The binder covers a mostly helical face of a eukaryotic Costars family protein, together with the protein's amino terminus and nearby loops. This surface mixes exposed nonpolar side chains with acidic and basic patches. The binder is an antibody Fv, numbered sequentially along each chain.

Target: MNVEEEVGRLKEEIRRLGQQQQDGSCKVKFGVLFNDDRCANIFEALVGTLRAAKKRKVVTYDGELLLQGVHDNVEITLLPSAAAPA

Starting design: VH: EVQLVESGGGVVQPGRSLRLSCAASGFTFSKYFMHWVRQAPGKGLEWVAVIRRSDDLKYYADSVKGRFTISRDNSKSTLYLQMNNLRAEDTAVYYCARFVGIFGYSPSGGLGYTDYWGQGTLVTVSS VL: QSVLTQPPSVSAAPGQKVTISCSGSSSNIGDFGVSWYQQLPGTAPKLLIYDDSNRASGIPDRFSGSKSGTSATLGITGLQTGDEADYYCGTRDSSQPGRVFGGGTKLTVL

Folding the sequences together gives this model.
Amino acid sequence: MNVEEEVGRLKEEIRRLGQQQQDGSCKVKFGVLFNDDRCANIFEALVGTLRAAKKRKVVTYDGELLLQGVHDNVEITLLPSAAAPA
Amino acid sequence: EVQLVESGGGVVQPGRSLRLSCAASGFTFSKYFMHWVRQAPGKGLEWVAVIRRSDDLKYYADSVKGRFTISRDNSKSTLYLQMNNLRAEDTAVYYCARFVGIFGYSPSGGLGYTDYWGQGTLVTVSS
Amino acid sequence: QSVLTQPPSVSAAPGQKVTISCSGSSSNIGDFGVSWYQQLPGTAPKLLIYDDSNRASGIPDRFSGSKSGTSATLGITGLQTGDEADYYCGTRDSSQPGRVFGGGTKLTVL
Repeated sequence: MNVEEEVGRLKEEIRRLGQQQQDGSCKVKFGVLFNDDRCANIFEALVGTLRAAKKRKVVTYDGELLLQGVHDNVEITLLPSAAAPA
Repeated sequence: EVQLVESGGGVVQPGRSLRLSCAASGFTFSKYFMHWVRQAPGKGLEWVAVIRRSDDLKYYADSVKGRFTISRDNSKSTLYLQMNNLRAEDTAVYYCARFVGIFGYSPSGGLGYTDYWGQGTLVTVSS
Repeated sequence: QSVLTQPPSVSAAPGQKVTISCSGSSSNIGDFGVSWYQQLPGTAPKLLIYDDSNRASGIPDRFSGSKSGTSATLGITGLQTGDEADYYCGTRDSSQPGRVFGGGTKLTVL
């Protein structure tokens, strides 16, 4: 699976595991993604996929590093791309 | 104590098939992605295929897509590569390699790499 | 043809320092961690460096890795005759489903 396909799957998994917001975005904690068994089978390196998605403005999150155990509570926001008005 | 041992290589004619095996020990095989990487004589490393933790997510280099099938049996801690319709350019030493990613417990939080490699098994395709 | 470019060979005397470059692009080295592998004659590749600059377990500190932009460098100080090997860089490329490797660099210690 190439990075564009992984980013597409990341959006699906954030919607599955996260909470939709009034503005059409979706939010999930890093630790929730990292500890999910389905994500563990999908992504080659979740942090790498998240960094690629952030650089492409598909997601946003605070900071530059996501370390297991340290940054589990960092909130990952899936930005609205085709979101209908809330 | 991590060990990866490939077998099943040999000399075959073009158009024939071979199945490679990779016996894994010293780690929980079912929790790791596994790769096949090959090296033609006197040449560099070429990635061939990856399989995720289960048999349902697998990906291939364009050069082997449609001809090679990667699979695994987690109950036997064994990785396989079925190679069909072999060509002269498939001649290489085939390595299995363990992949360390987000669920391989990397301290850096999951930038992936292959950490342990088997000794390789030679496949020669000649007419 | 590799998307990662390495010099075909480098050489230096015992005790000296050598660097091996790996040139890529924003779609690989620029976005993803670089690993380095040593392949001694007749053996399998062995991981030296992962994630740009981290040494694998048991690798002495005379091996080092760094990255600047889309280029990565393996440094080896205090060269020994036992360091004579082929060296490969590897990373992910965003357009491909798997790993990409450099073409390899033959180190001669002379």

Nothing here has been measured: structures and binding outcomes alike are computed predictions.

In the starting model, heavy-chain CDR-H1 and CDR-H2 cover the target's Ala40 to Glu44, while CDR-H3 reaches Phe34, Leu46 and Arg51. The light chain meets the target's Met1, Val3, Glu6, Glu44 and Lys55. Each variant is built on and compared with the parent, meaning the best design so far.

## Variant 1

Provided tyrosine is present in place of heavy-chain Phe103, the binder's predicted hold on the target stays about the same. This CDR-H3 phenylalanine rests against the target's Ala40. Tyrosine keeps that contact and adds Phe34, while the backbone of heavy-chain Ser108 gains a hydrogen bond to the target's Arg51. The site appears to tolerate the extra hydroxyl without rewarding it, and the parent is unchanged.

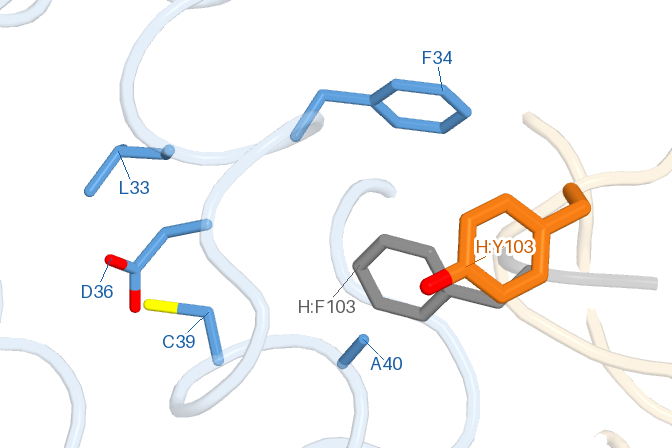
Tyrosine (orange) in place of heavy-chain Phe103 (gray), with target residues including Phe34 and Ala40 in blue. The close-ups each come from a single predicted structure, whose polar contacts are dashed; the discussion ignores those that don't recur across predictions.

## Variant 2

Owing to glutamine in place of heavy-chain Phe99, arginine in place of heavy-chain Ser108 and glycine in place of light-chain Arg92, the modelled complex weakens. No reliable pose emerges, so only the old contacts can be read. In CDR-H3, Phe99 lies against the target's Glu44 and Ser108 grazes Leu67. Arg92, in CDR-L3, forms salt bridges with the target's Glu6 and Glu44 and hydrogen-bonds to the Met1 backbone. Glycine can replace none of this, making it a plausible but unisolated cause. The edits are dropped.

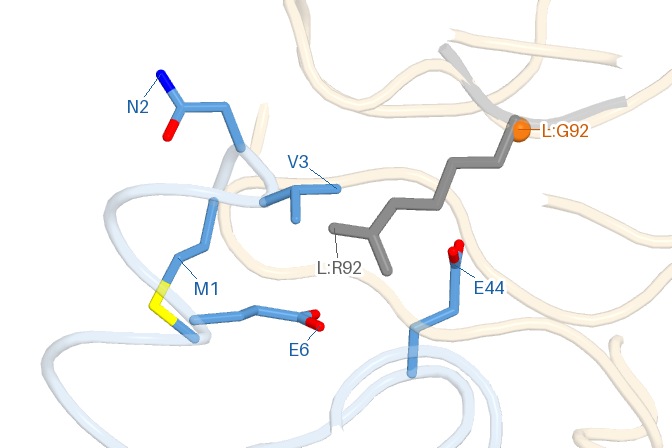
Glycine in place of light-chain Arg92, laid onto the parent's pose near the target's Met1, Glu6 and Glu44.

## Variant 3

One would expect the variant with histidine in place of heavy-chain Phe99, serine in place of light-chain Asp31 and alanine in place of light-chain Pro97 to bind more weakly than the parent. Its placement is uncertain. Histidine puts a more polar ring where Phe99 meets the target's Glu44, and serine removes the CDR-L1 charge that pairs with Lys55. Pro97 only brushes the target's Met1 and Asn2, but may stiffen CDR-L3. Any of these could matter, and the parent stays.

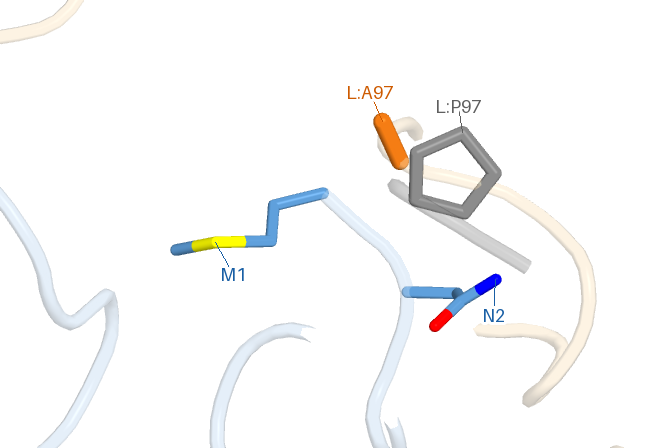
Alanine in place of light-chain Pro97, beside the target's Met1 and Asn2.

## Variant 4

It seems that phenylalanine in place of heavy-chain Arg52, arginine in place of Ser54 and phenylalanine in place of Tyr59, all in CDR-H2, are together unfavorable to predicted binding. The model finds no dependable pose. In the parent, Arg52 pairs with the target's Glu6 and hydrogen-bonds to the Ile42 backbone, the Ser54 backbone bonds to Asn41, and Tyr59 leans on Met1. Phenylalanine cannot supply arginine's polar contacts, which may explain the loss. None of the edits is kept.

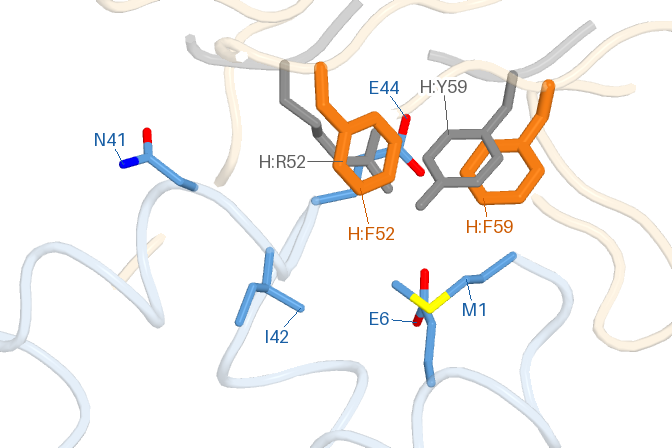
Phenylalanines in place of heavy-chain Arg52 and Tyr59, with the target's Met1, Glu6, Asn41 and Ile42.

## Variant 5

With serine in place of heavy-chain Leu57, leucine in place of heavy-chain Phe103 and alanine in place of heavy-chain Gly110, the predicted hold loosens. The variant cannot be placed with confidence. In the parent, Leu57 of CDR-H2 touches the target's Asn41, Phe103 covers Ala40, and Gly110 of CDR-H3 skims Ala45 to Val47. Since tyrosine is tolerated at 103, losing the aromatic ring is a possible cause, though the edits are not separated. The parent remains.

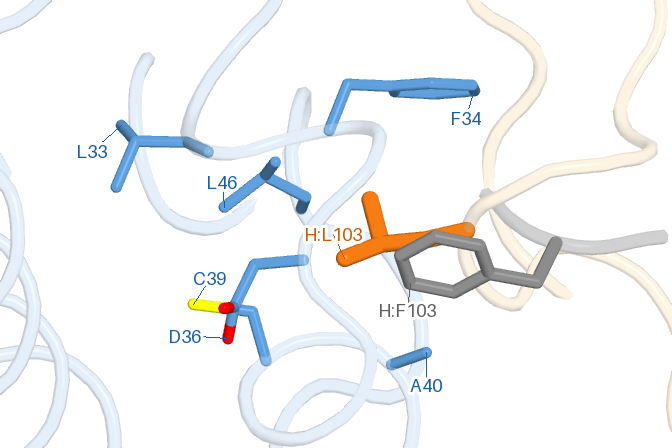
Leucine in place of heavy-chain Phe103, near the target's Phe34, Ala40 and Leu46.

## Variant 6

Owing to histidine in place of heavy-chain Phe99, glutamine in place of heavy-chain Leu111 and tyrosine in place of light-chain Ser94, the computed complex weakens. Again the pose is unresolved. The CDR-H3 edits put polar groups where nonpolar ones meet the target's Glu44 and Arg51. In CDR-L3, a bulky tyrosine might disturb the backbone hydrogen bond between Ser94 and the target's Val3. These edits are discarded.

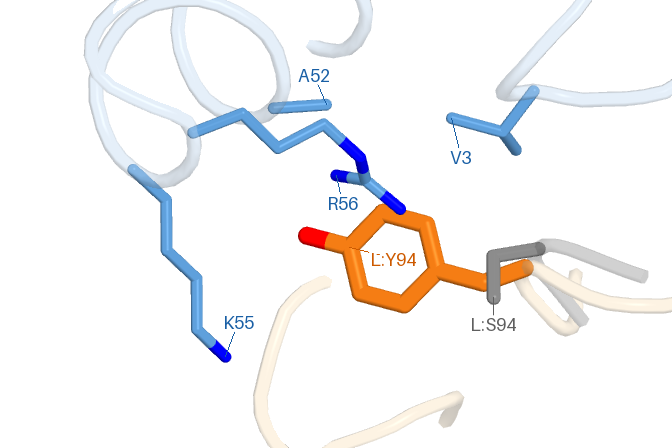
Tyrosine in place of light-chain Ser94, near the target's Val3, Lys55 and Arg56.

## Variant 7

One would expect the variant with serine in place of heavy-chain Gly101, aspartate in place of light-chain Ser94 and leucine in place of light-chain Gln96 to bind more tightly than the parent. Where the CDR-H3 glycine hardly reaches the target's Glu44, serine hydrogen-bonds to its backbone and sits against Ala45. Asp94 preserves the backbone bond with the target's Val3 and adds a salt bridge to Arg56. Leu96, like the glutamine, only grazes Met1 and Asn2. The new polar contacts are the likeliest source of the gain, and this variant becomes the parent.

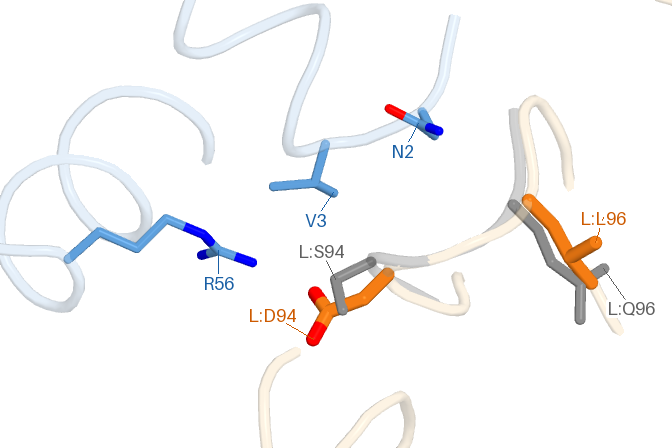
Aspartate in place of light-chain Ser94 and leucine in place of Gln96, with the target's Asn2, Val3 and Arg56.

## Variant 8

It seems that glycine in place of heavy-chain Ile102, tyrosine in place of Phe103 and serine in place of Asp115, all in CDR-H3, are jointly favorable to predicted binding. Ile102 grazes the target's Ala45 and Phe103 rests on Phe34 in the parent; their replacements lightly touch Phe34 and Gln68. Position 115 makes no lasting contact with either side chain.

The pose shifts. Heavy-chain His35 now hydrogen-bonds to the target's Glu44, and the light-chain Gly30 backbone to Lys55, while heavy-chain Arg52 loses its bonds to Glu6 and Ile42. Tyrosine alone is neutral in the starting design, so a smaller, more flexible residue at 102 may be what lets the binder resettle. All three edits carry forward.

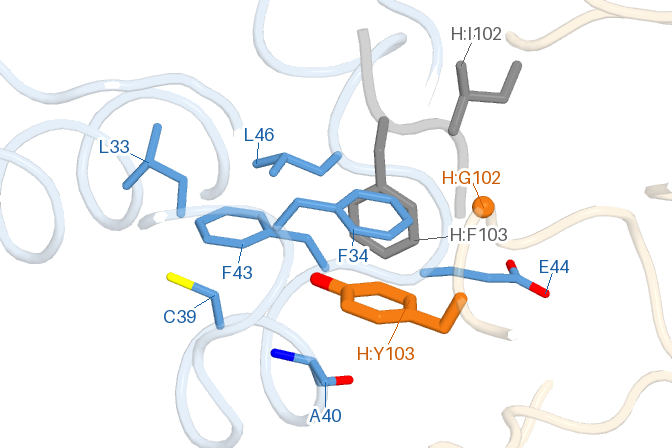
Glycine in place of heavy-chain Ile102 and tyrosine in place of Phe103, with the old binder laid onto the new pose near the target's Phe34, Ala40 and Glu44.

## Variant 9

Provided isoleucine is present in place of heavy-chain Phe33, lysine in place of heavy-chain Arg52 and glycine in place of light-chain Ser26, the hold is predicted to loosen. Phe33, in CDR-H1, spans the target's Asn41, Phe43 and Glu44, whereas isoleucine reaches only Glu44. Position 52, and position 26 in CDR-L1, make only glancing contacts before and after. The light-chain Gly30 bond to the target's Lys55 also disappears. Losing the broad aromatic face is the most apparent cost, and the parent stays.

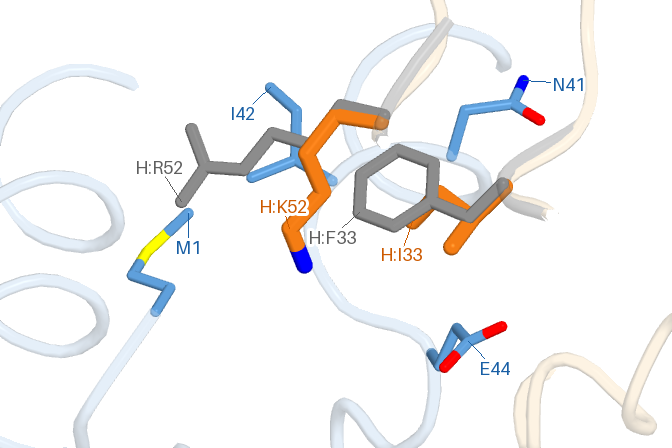
Isoleucine in place of heavy-chain Phe33 and lysine in place of Arg52, with the old binder laid onto the new pose by the target's Asn41, Ile42 and Glu44.

## Variant 10

Owing to isoleucine in place of heavy-chain Tyr59, threonine in place of heavy-chain Leu111 and methionine in place of light-chain Arg92, the predicted complex weakens. Tyr59 covers the target's Met1 and hydrogen-bonds to its backbone; isoleucine does neither. Met92 touches Met1 but forfeits the salt bridge to Glu6. Position 111 has no stable contact before or after. A new backbone bond from light-chain Leu96 to Met1 apparently does not compensate, and the edits are dropped.

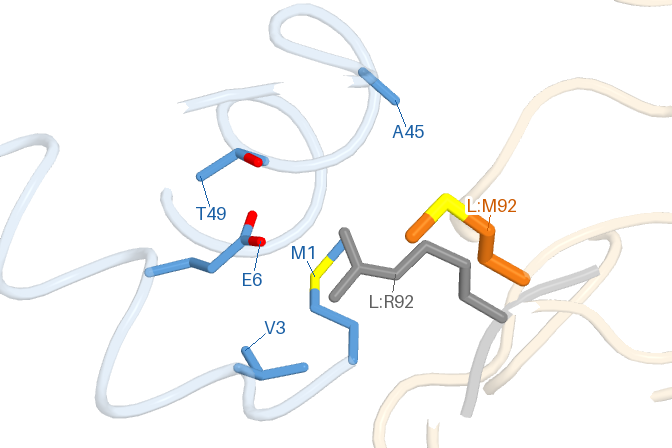
Methionine in place of light-chain Arg92, near the target's Met1, Val3 and Glu6.

## Variant 11

One would expect the variant with alanine in place of heavy-chain Gly110, asparagine in place of light-chain Asp52 and leucine in place of light-chain Asn54 to bind more tightly than the parent. In CDR-L2, Leu54 turns a faint contact with the target's Leu65 into nonpolar packing, while Asn52 gives up a salt bridge to Arg51. Ala110, also present in variant 5, makes no lasting contact.

Elsewhere, heavy-chain Tyr103 gains contact with the target's Val47 and a backbone bond to Gln68, and the light-chain Asp31 backbone bonds to Arg51. Light-chain Lys67 no longer sits close to that like-charged arginine. These changes seem to outweigh the lost pairings, which include light-chain Asp94 with the target's Arg56 and Gly30 with Lys55. This variant is the new parent.

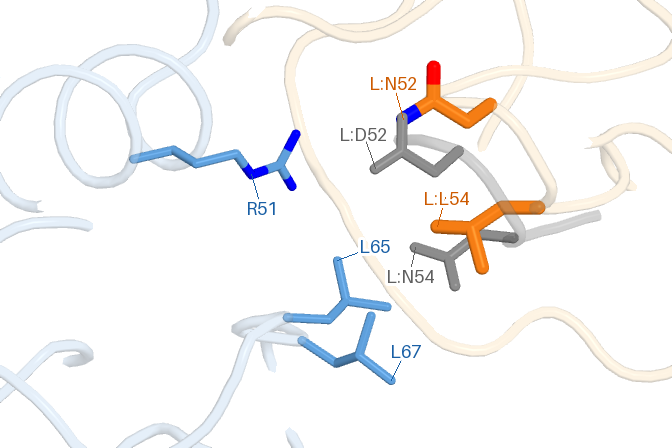
Asparagine in place of light-chain Asp52 and leucine in place of Asn54, with the target's Arg51, Leu65 and Leu67.

## Variant 12

It seems that isoleucine in place of heavy-chain Ser54, aspartate in place of Gly109 and alanine in place of Gly112 are together unfavorable to modelled binding. Their own contacts explain little: position 54 still grazes the target's Asn41, and neither CDR-H3 position engages the target steadily. Replacing the glycines may reshape that loop, since the backbone bond from heavy-chain Tyr103 to the target's Gln68 is lost. So is the light-chain Asp31 bond to Arg51, and heavy-chain Arg52 approaches the like-charged target Arg9. The light-chain Asp94 salt bridge returns without rescuing the variant, so the parent stands.

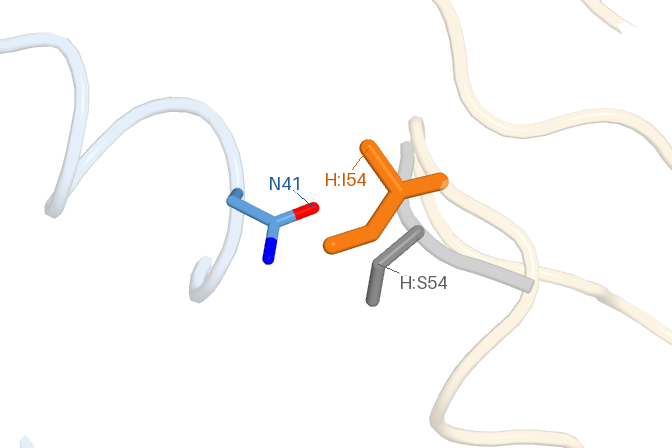
Isoleucine in place of heavy-chain Ser54, beside the target's Asn41.

## Variant 13

With histidine in place of heavy-chain Gly104, glutamine in place of light-chain Asp31 and asparagine in place of light-chain Phe32, the expected hold loosens. In CDR-L1, Asp31 pairs with the target's Arg56 and bonds through its backbone to Arg51; neutral glutamine merely rests against Lys55. Phe32 covers the target's Val3, Gly48 and Thr49, whereas the smaller, polar asparagine only skims Val3 and Ala52. His104 loses a faint CDR-H3 contact with Leu67 and Gln68. Charge pairing and nonpolar coverage both appear to suffer, and the edits are not kept.

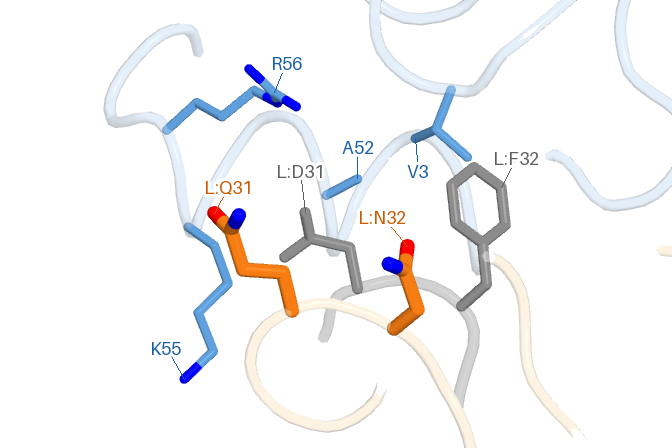
Glutamine in place of light-chain Asp31 and asparagine in place of Phe32, with the old binder laid onto the new pose by the target's Val3, Lys55 and Arg56.

## Variant 14

Owing to lysine in place of heavy-chain Leu57, the predicted complex strengthens. Neither side chain at this CDR-H2 position makes a steady target contact, so the contacts do not explain the gain. Lysine may simply suit an exposed site better than leucine does. The edit carries forward.

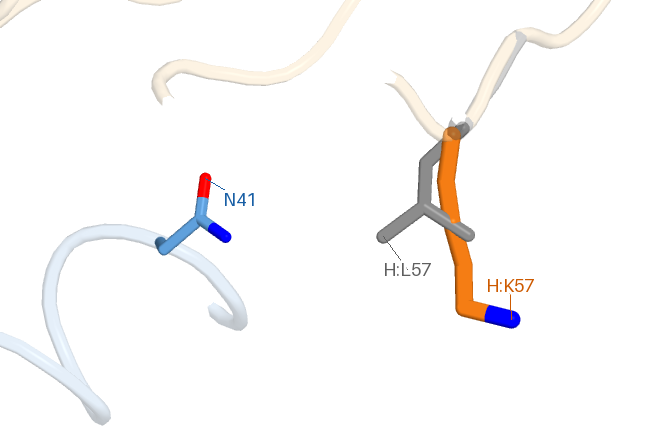
Lysine in place of heavy-chain Leu57, with the target's Asn41.

## Variant 15

One would expect the variant with asparagine in place of heavy-chain Ser101, isoleucine in place of light-chain Ser95 and proline in place of light-chain Leu96 to bind more weakly than the parent. Asn101 lies against the target's Glu44 as serine does, but both CDR-L3 positions lose their slight contact with the target's amino terminus. Light-chain Asp31 loses its hold on Arg51 and Ala52, and Phe32 leaves Ala45. Proline may alter CDR-L3 enough to displace the neighboring CDR-L1, though it is not tested alone. The parent is retained.

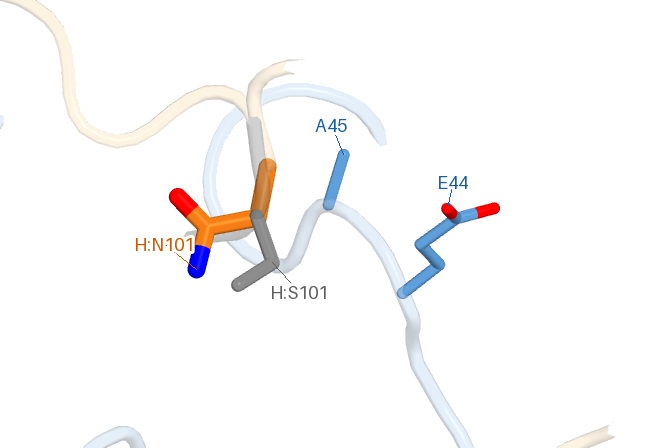
Asparagine in place of heavy-chain Ser101, with the target's Glu44 and Ala45.

## What the predictions favor

The best design is variant 14, predicted to bind far better than the start and with a confidently modelled interface. It carries heavy-chain Lys57, Ser101, Gly102, Tyr103, Ala110 and Ser115, and light-chain Asn52, Leu54, Asp94 and Leu96.

Final design: VH: EVQLVESGGGVVQPGRSLRLSCAASGFTFSKYFMHWVRQAPGKGLEWVAVIRRSDDKKYYADSVKGRFTISRDNSKSTLYLQMNNLRAEDTAVYYCARFVSGYGYSPSGALGYTSYWGQGTLVTVSS VL: QSVLTQPPSVSAAPGQKVTISCSGSSSNIGDFGVSWYQQLPGTAPKLLIYDNSLRASGIPDRFSGSKSGTSATLGITGLQTGDEADYYCGTRDDSLPGRVFGGGTKLTVL

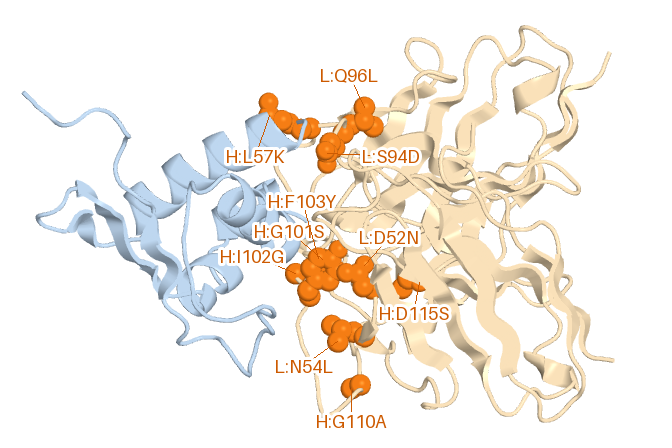
The whole final complex, with the target pale blue, the binder pale orange and side chains that differ from the start as orange spheres.

Around the target's Asn41 to Glu44, the predictions favor a broad aromatic face with polar partners nearby. Heavy-chain Phe33 supplies the face, and the CDR-H2 backbone bonds to Asn41. Glu44 is met by heavy-chain His35, light-chain Arg99 and the small heavy-chain residues Ser101 and Gly102. Heavy-chain Tyr103 and light-chain Phe32 extend aromatic coverage over the target's Ala45 and Val47 to Thr49, and CDR-H3 reaches on to Leu67 and Gln68.

At the target's amino terminus, the models favor a hydrogen-bonding ring at heavy-chain 59 for Met1, an arginine at light-chain 92 for Glu6, and a backbone bond from light-chain 94 to Val3. The target's basic Arg51, Lys55 and Arg56 are answered by light-chain Asp31 and Asp51. Not every salt bridge is needed, however, since some are lost as predicted binding improves.

The predictions disfavor variants that remove the charge at light-chain 31 or 92, or replace the aromatics at heavy-chain 33, 59 or 99 or light-chain 32. Each of those edits comes with others, so the individual costs remain inferred. Further positive charge near the target's Arg9 also deserves caution, because heavy-chain Arg52 already sits close to it.